# Redesigning a nanobody against the MJ0421 THUMP domain

The target is the THUMP domain of the uncharacterized *Methanocaldococcus jannaschii* protein MJ0421.

Target sequence: EDIEDKILQIPEVERVLKVYFETETDFDKIVNLAEKIKDYIKEDETFAVETKKRGKHDFSSTDINIVLGAKIKDLTNASVDLNNPDKVVHVEVFKNKTYVSITP

Starting nanobody, numbered sequentially: QVQLQESGGGLVQPGGSLRLSCAASGFTFSDSAMYWVRQAPEKGLEWVSTILKKKNYKYYKDSVKGRFTVSRDNAKNTLYLQMNSLKPEDAAQYYCAKASENSNSPYFDDGDNVYRGQGTQVTVSS

Here is the predicted structure of the unmutated complex.
């Protein structure tokens, strides 16, 4: 409800992201999503993980970026590029639910 | 002023063991996730292990699972890596690390996004 209102208020219009995966907010479950995310990132592509976290948790968004990113790299052999990646893995942690989308 | 100092590296034969230590200061150690990363010659930095602030949440690169154990002693502000069954491919400079609050780097490949010490050398030779 509020995400469409935020899009209308933003100077630059961002594309609506397709959610590929949803899980309970648990560090193990989040980083194990690498087993599913690997199917969307090819060996000759570059990627980055970008996490937004809302709520209080025993881990940071940076912890997710590091461990999930490392697991994706191990599974795909793709390279990390923080400046101009071919793919971005968006992780949205909202209290007890976590959503993952991949663009483009 | 985050300060991290690694120690405990050395030369071992394949199958041997080493215990690395990392003395930490300049931040609230018990509130921080801590990392071990390593760098072999002509390679980039490689993630090895993570321990979250809750001591029983430990994560490892697949190739070291079952051989390496990360641990922390919050009373001593010290991070440890017990390395057993060492292999030649484990030879590297080992660093303990702490990510900055605003880091987006997944692999510690940009020194501006992480704090790390000077490292300690692990050499495995037959």
């Amino acid at each position: 409800e509020d995400i469409e209102d935020k899009i209308l208020q933003i100077p630059e219009v961002e594309r609506v992201l397709k959610v590929y995966f949803e899980t309970e907010t648990d560090f193990d479950k989040i980083v194990n999503l690498a087993e599913k995310i690997k199917d969307y990132i090819k060996e000759d592509e570059t990627f980055a993980v970008e996490t937004k976290k809302r709520g209080k948790h025993d881990f940071s968004s940076t912890d997710i970026n590091i461990v999930l990113g490392a697991k994706i790299k191990d599974l795909t052999n793709a390279s990390v590029d923080l400046n101009n990646p071919d793919k971005v893995v968006h992780v949205e942690v909202f209290k007890n639910k976590t959503y993952v989308s991949i663009t483009p | 002023q985050v300060q991290l100092q690694e120690s405990g590296g050395g030369l071992v034969q394949p199958g041997g063991s080493l215990r690395l230590s990392c003395a930490a200061s300049g931040f609230t150690f018990s509130d921080s996730a801590m990392y071990w990363v390593r760098q072999a010659p002509e390679k980039g930095l490689e993630w090895v292990s993570t321990i979250l602030k809750k001591k029983n949440y430990k994560y490892y690169k697949d190739s070291v699972k079952g051989r390496f154990t990360v641990s922390r002693d919050n009373a001593k502000n010290t991070l440890y890596l017990q390395m057993n069954s060492l292999k030649p491919e484990d030879a590297a400079q080992y660093y303990c690390a702490k990510a900055s609050e605003n880091s987006n780097s997944p692999y510690f490949d940009d020194g501006d996004n992480v704090y790390r010490g000077q490292g300690t050398q692990v050499t495995v030779s037959s």

All structures and binding effects here are computed predictions rather than experimental measurements.

## Variant 1: S103T, N104L

Set against the starting design, our first incumbent, the S103T/N104L variant is indistinguishable in predicted binding. In CDR3, Ser103 and Asn104 only graze the target, whereas Thr103 rests on target Ile66 and Leu104 on target Leu82. The added nonpolar contact brings no evident gain, so neither replacement is kept.

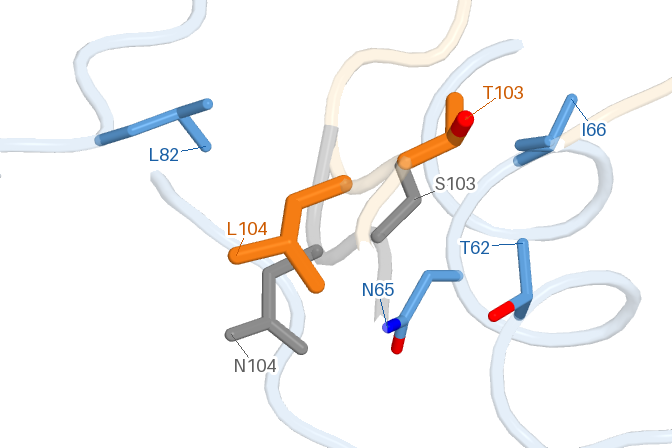
S103T and N104L, with old side chains gray, new ones orange, and target Thr62, Asn65, Ile66 and Leu82 blue. The close-ups each come from a single predicted structure, whose polar contacts are dashed; some don't hold up in repeat predictions, and the text doesn't count them.

## Variant 2: K54Y, Y59H

K54Y with Y59H is likely a wash. In CDR2, position 54 trades its salt bridge to target Asp58 for broader packing against target Phe27, Asp58 and Phe59. His59, however, loses the tyrosine's hold on target Phe27, Asp28 and Val67, and the nanobody shifts. Gains and losses may cancel, and the incumbent stays.

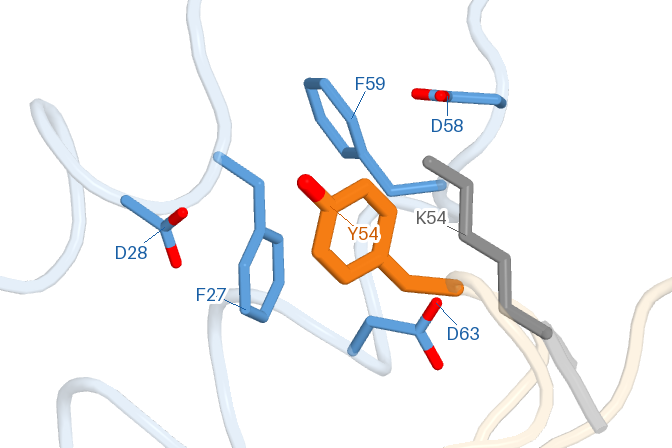
K54Y near target Phe27, Asp58, Phe59 and Asp63, with the old binder laid onto the new pose.

## Variant 3: A33R, K53H, K54N, Y59F

The A33R/K53H/K54N/Y59F mutant should bind far less avidly than the incumbent and is dropped. Arg33 in CDR1 and His53 both engage target Asp63, but Asn54 forfeits the salt bridge to target Asp58, and the binder's Phe59 lacks the hydroxyl to bond with target Asp28. The pose moves, and binder Tyr35, Trp47 and Thr50 lose their packing on the target helix, which plausibly outweighs the new bonds.

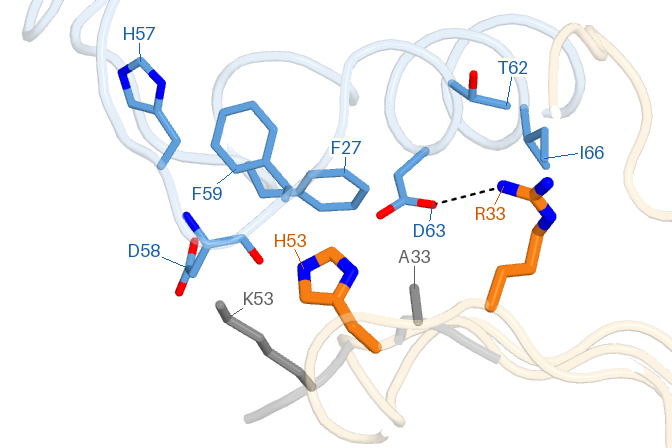
K53H and A33R near target Phe27, Asp58, Phe59, Asp63 and Ile66.

## Variant 4: P106V, D109Y

The prediction for P106V with D109Y is a setback. Binder Pro106 lies against target Gly69 and Val80, while valine sits on target Ile66 instead. Tyr109, replacing an aspartate with no steady partner, reaches target Val80 and Leu82 and hydrogen-bonds to the nearby backbone. Binder Tyr59 loses some packing, but the contacts do not clearly explain the decline. The incumbent stands.

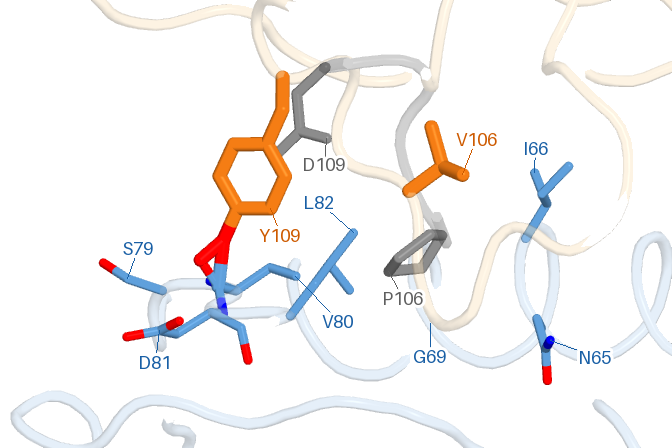
P106V and D109Y near target Ile66, Gly69, Val80 and Leu82.

## Variant 5: A99V, D109Y

Compared with the incumbent, the A99V/D109Y variant shows superior predicted binding. In CDR3, Val99 presses on target Thr62 and Ile66, which alanine hardly reaches. Tyr109 now lies against target Ala70, Lys73 and Val80, bonding to the Ala70 backbone. The same tyrosine appears in variant 4, so its placement and value seem to depend on the surrounding loop. Both replacements are carried forward.

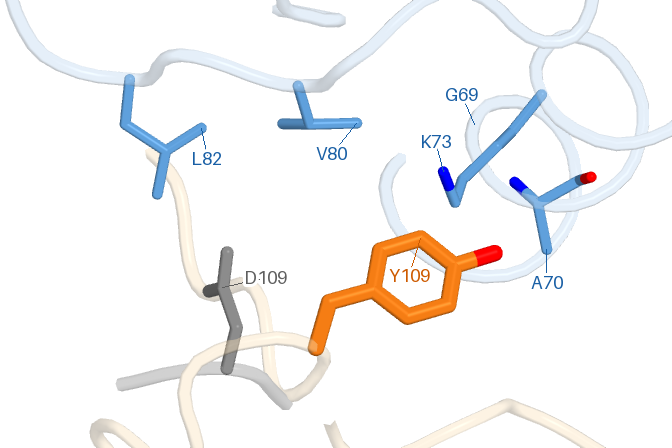
D109Y near target Ala70, Lys73 and Val80.

## Variant 6: S105Q, Y107N, F108I, N113G

Together, S105Q, Y107N, F108I and N113G are likely an improvement. Binder Ser105 only brushes the target, while the longer Gln105 reaches target Leu82. Asn107 and Ile108 preserve their predecessors' contacts with target Leu82 and Ile66, respectively, and position 113 stays off the interface. Binder Lys65 also no longer sits near target Lys71, perhaps easing repulsion. No single replacement can take the credit, and all four enter the incumbent.

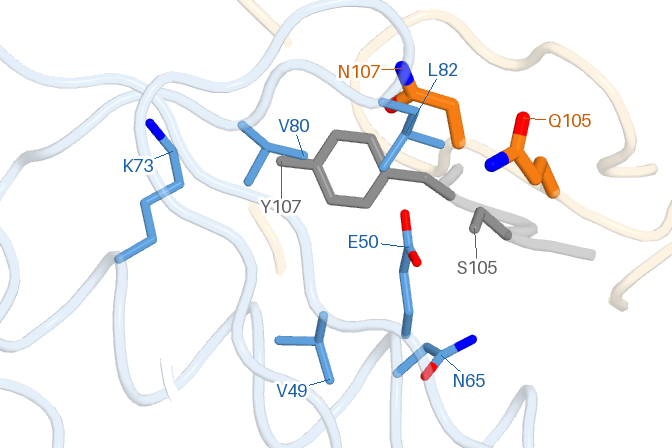
Y107N and S105Q near target Asn65, Val80 and Leu82.

## Variant 7: N104Q, Y109D

The N104Q/Y109D mutant is expected to bind less avidly than the incumbent. Binder position 104 has no stable contact either way. Asp109 forms a salt bridge with target Lys73 but surrenders the ring's packing on that lysine and target Val80. This patch appears to prefer nonpolar coverage to a charge pair, and the variant is discarded.

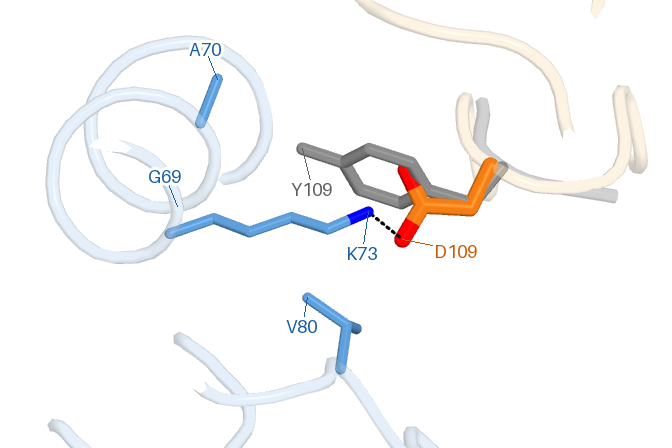
Y109D near target Lys73 and Val80.

## Variant 8: L52M, Y59W

For L52M with Y59W, the computed verdict is a large setback. Met52 keeps leucine's contacts with target Phe27 and Asp63. Trp59 still meets target Phe27 and bonds to Asp28, but loses tyrosine's packing on target Val31 and Val67. The bulkier indole may fit poorly, although these modest contact changes hardly explain so large a drop. Neither replacement is kept.

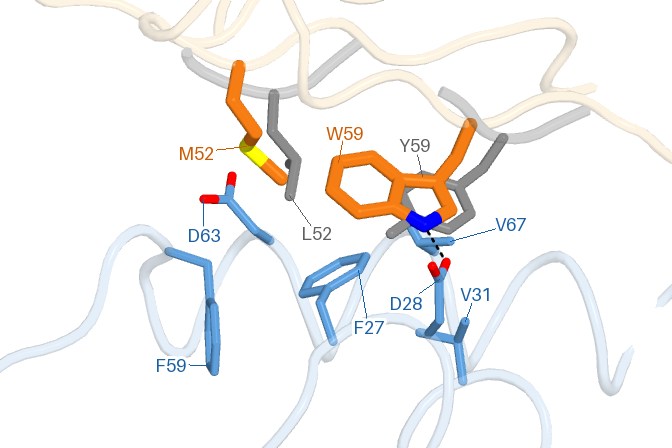
Y59W and L52M near target Phe27, Asp28, Val31, Asp63 and Val67.

## Variant 9: A33Y, Y35I, K54Y, P106H

Set against the incumbent, the A33Y/Y35I/K54Y/P106H variant has far inferior modelled binding. Tyr33, Tyr54 and His106 all find new partners in a shifted pose. Yet Ile35 loses tyrosine's hydrogen bond to target Asp63 and its packing on target Ile66, and the salt bridge from binder Lys54 disappears. The new contacts apparently cannot make up for the old, so the incumbent remains.

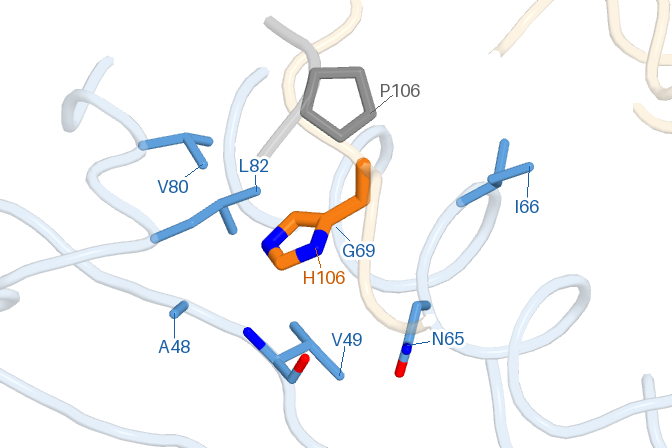
P106H near target Ala48, Val49, Asn65, Val80 and Leu82, with the old binder laid onto the new pose.

## Variant 10: K54N, Y109D

K54N with Y109D is likely a slight setback. Asn54 lets go of target Asp58, and Asp109 again exchanges aromatic packing for a salt bridge to target Lys73. The direction agrees with variant 7, and the small penalty suggests that binder Lys54 is not essential. The incumbent is unchanged.

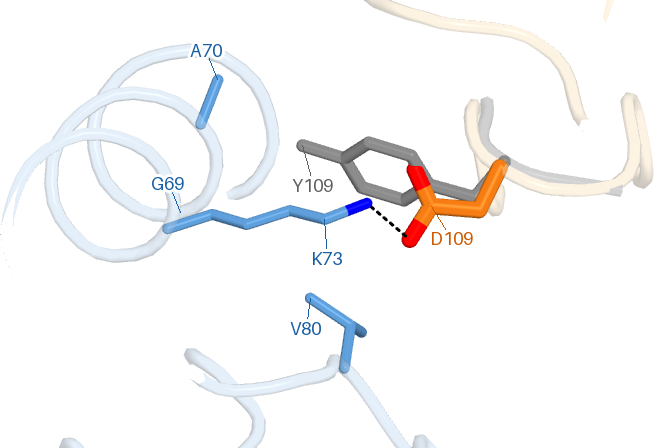
Y109D beside target Gly69, Ala70, Lys73 and Val80.

## Variant 11: P106V, V114I

The P106V/V114I mutant is predicted to bind slightly more avidly and becomes the incumbent. By now binder Pro106 rests on target Thr62, and the branched valine keeps that contact while adding target Ile66. Position 114 has no steady contact before or after, though an indirect effect is possible. P106V belongs to a losing pair in variant 4, which again points to loop context.

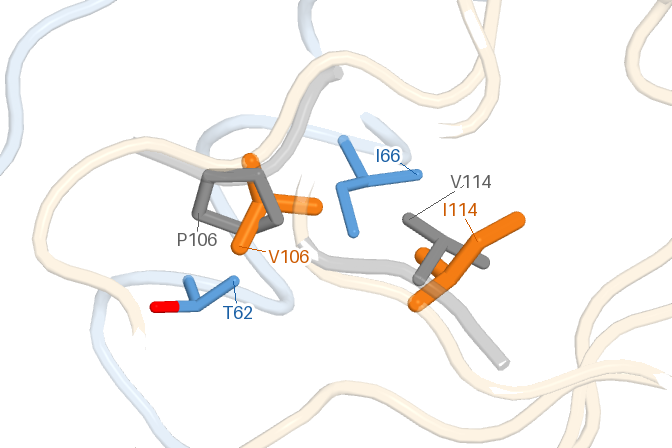
P106V and V114I, with target Thr62 and Ile66.

## Variant 12: N56T, Q105G

The prediction for N56T with Q105G is a neutral change. Binder position 56 remains off the interface, while Gly105 gives up glutamine's packing and hydrogen bond at target Leu82. The salt bridge from binder Lys54 goes too. These contacts seem dispensable, but with nothing gained the incumbent stays.

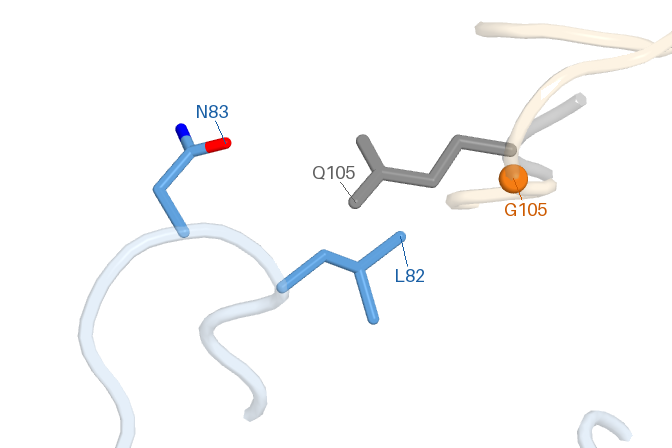
Q105G near target Leu82 and Asn83.

## Variant 13: T50W, L52W

Beside the incumbent, the T50W/L52W variant is slightly inferior in computed binding. Binder Thr50 touches only target Val67, whereas Trp50 also covers target Phe27, Phe59 and Asp63. Trp52 leaves leucine's site for target Asp58 and Phe59, and binder Tyr59 loses its hydrogen bond to target Asp28. The large rings may merely redistribute CDR2's grip, and they are not retained.

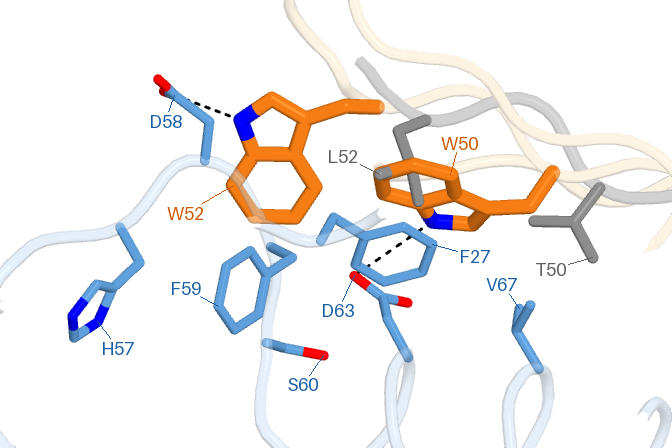
L52W and T50W near target Phe27, Asp58, Phe59, Asp63 and Val67.

## Variant 14: L52K, Y59I, V106H, N107V

Combining L52K, Y59I, V106H and N107V is likely a severe setback. The complex cannot be modelled reliably, so there are no new contacts to interpret. In the incumbent, Leu52 and Tyr59 both lean on target Phe27, and adding a charge while removing a ring could spoil that patch, but this is conjecture. The variant is dropped.

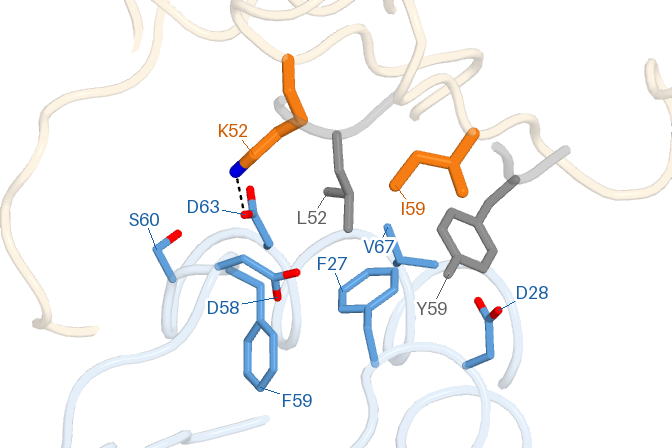
Y59I and L52K, with target Phe27, Asp28, Asp63 and Val67.

## Variant 15: Y35M, Y109W

The Y35M/Y109W mutant is expected to bind less avidly than the incumbent. Met35 still touches target Ile66 but cannot reproduce tyrosine's hydrogen bond to target Asp63. Trp109 retains target Lys73 and Val80 and adds Gly69 and Ala70. The missing bond is a plausible cause, consistent with variant 9, though neither variant isolates it. Both replacements are rejected.

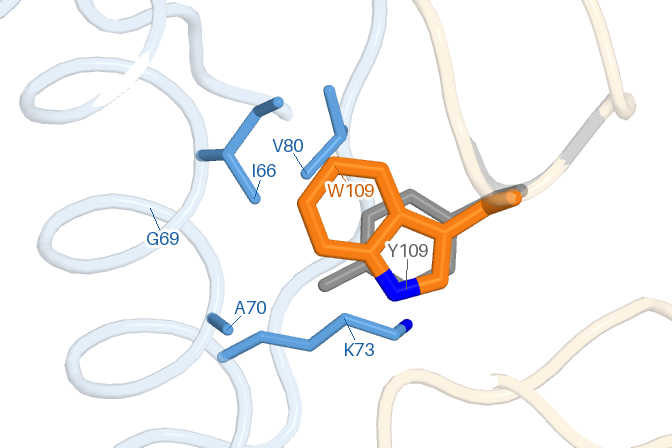
Y109W near target Gly69, Ala70, Lys73 and Val80.

## What the target wants

The best design is variant 11, which carries A99V, S105Q, P106V, Y107N, F108I, D109Y, N113G and V114I, all in CDR3. Its interface is confidently modelled, and its predicted binding is far better than the starting design's.

Final sequence: QVQLQESGGGLVQPGGSLRLSCAASGFTFSDSAMYWVRQAPEKGLEWVSTILKKKNYKYYKDSVKGRFTVSRDNAKNTLYLQMNSLKPEDAAQYYCAKVSENSNQVNIYDGDGIYRGQGTQVTVSS

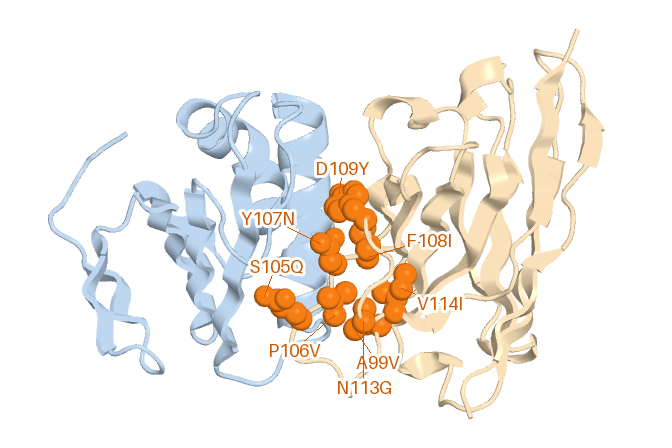
The final complex, with the target pale blue, the binder pale orange and side chains that differ from the start as orange spheres.

The predictions favor keeping the binder's CDR1 and CDR2 core: Tyr35 and Tyr59, each combining ring packing with a hydrogen bond to a target aspartate (Asp63 and Asp28, respectively), Leu52 against target Phe27, and a compact Thr50 on target Val67. In the framework, Trp47 covers target Ala70, while Lys61 and Asp62 pair with target Asp74 and Lys71, though these positions are never varied.

In CDR3, they favor branched aliphatic side chains at 99, 106 and 108 around target Thr62 and Ile66, and tyrosine at 109 over target Lys73 and Val80. Binder Gln105 and Asn107 meet target Leu82, although the glutamine appears optional.

They disfavor aspartate at binder position 109, bulky residues at 33, and most combinations that disturb Tyr35, Leu52 or Tyr59, even when new contacts form. Since replacements always come in groups, each of these preferences remains an inference.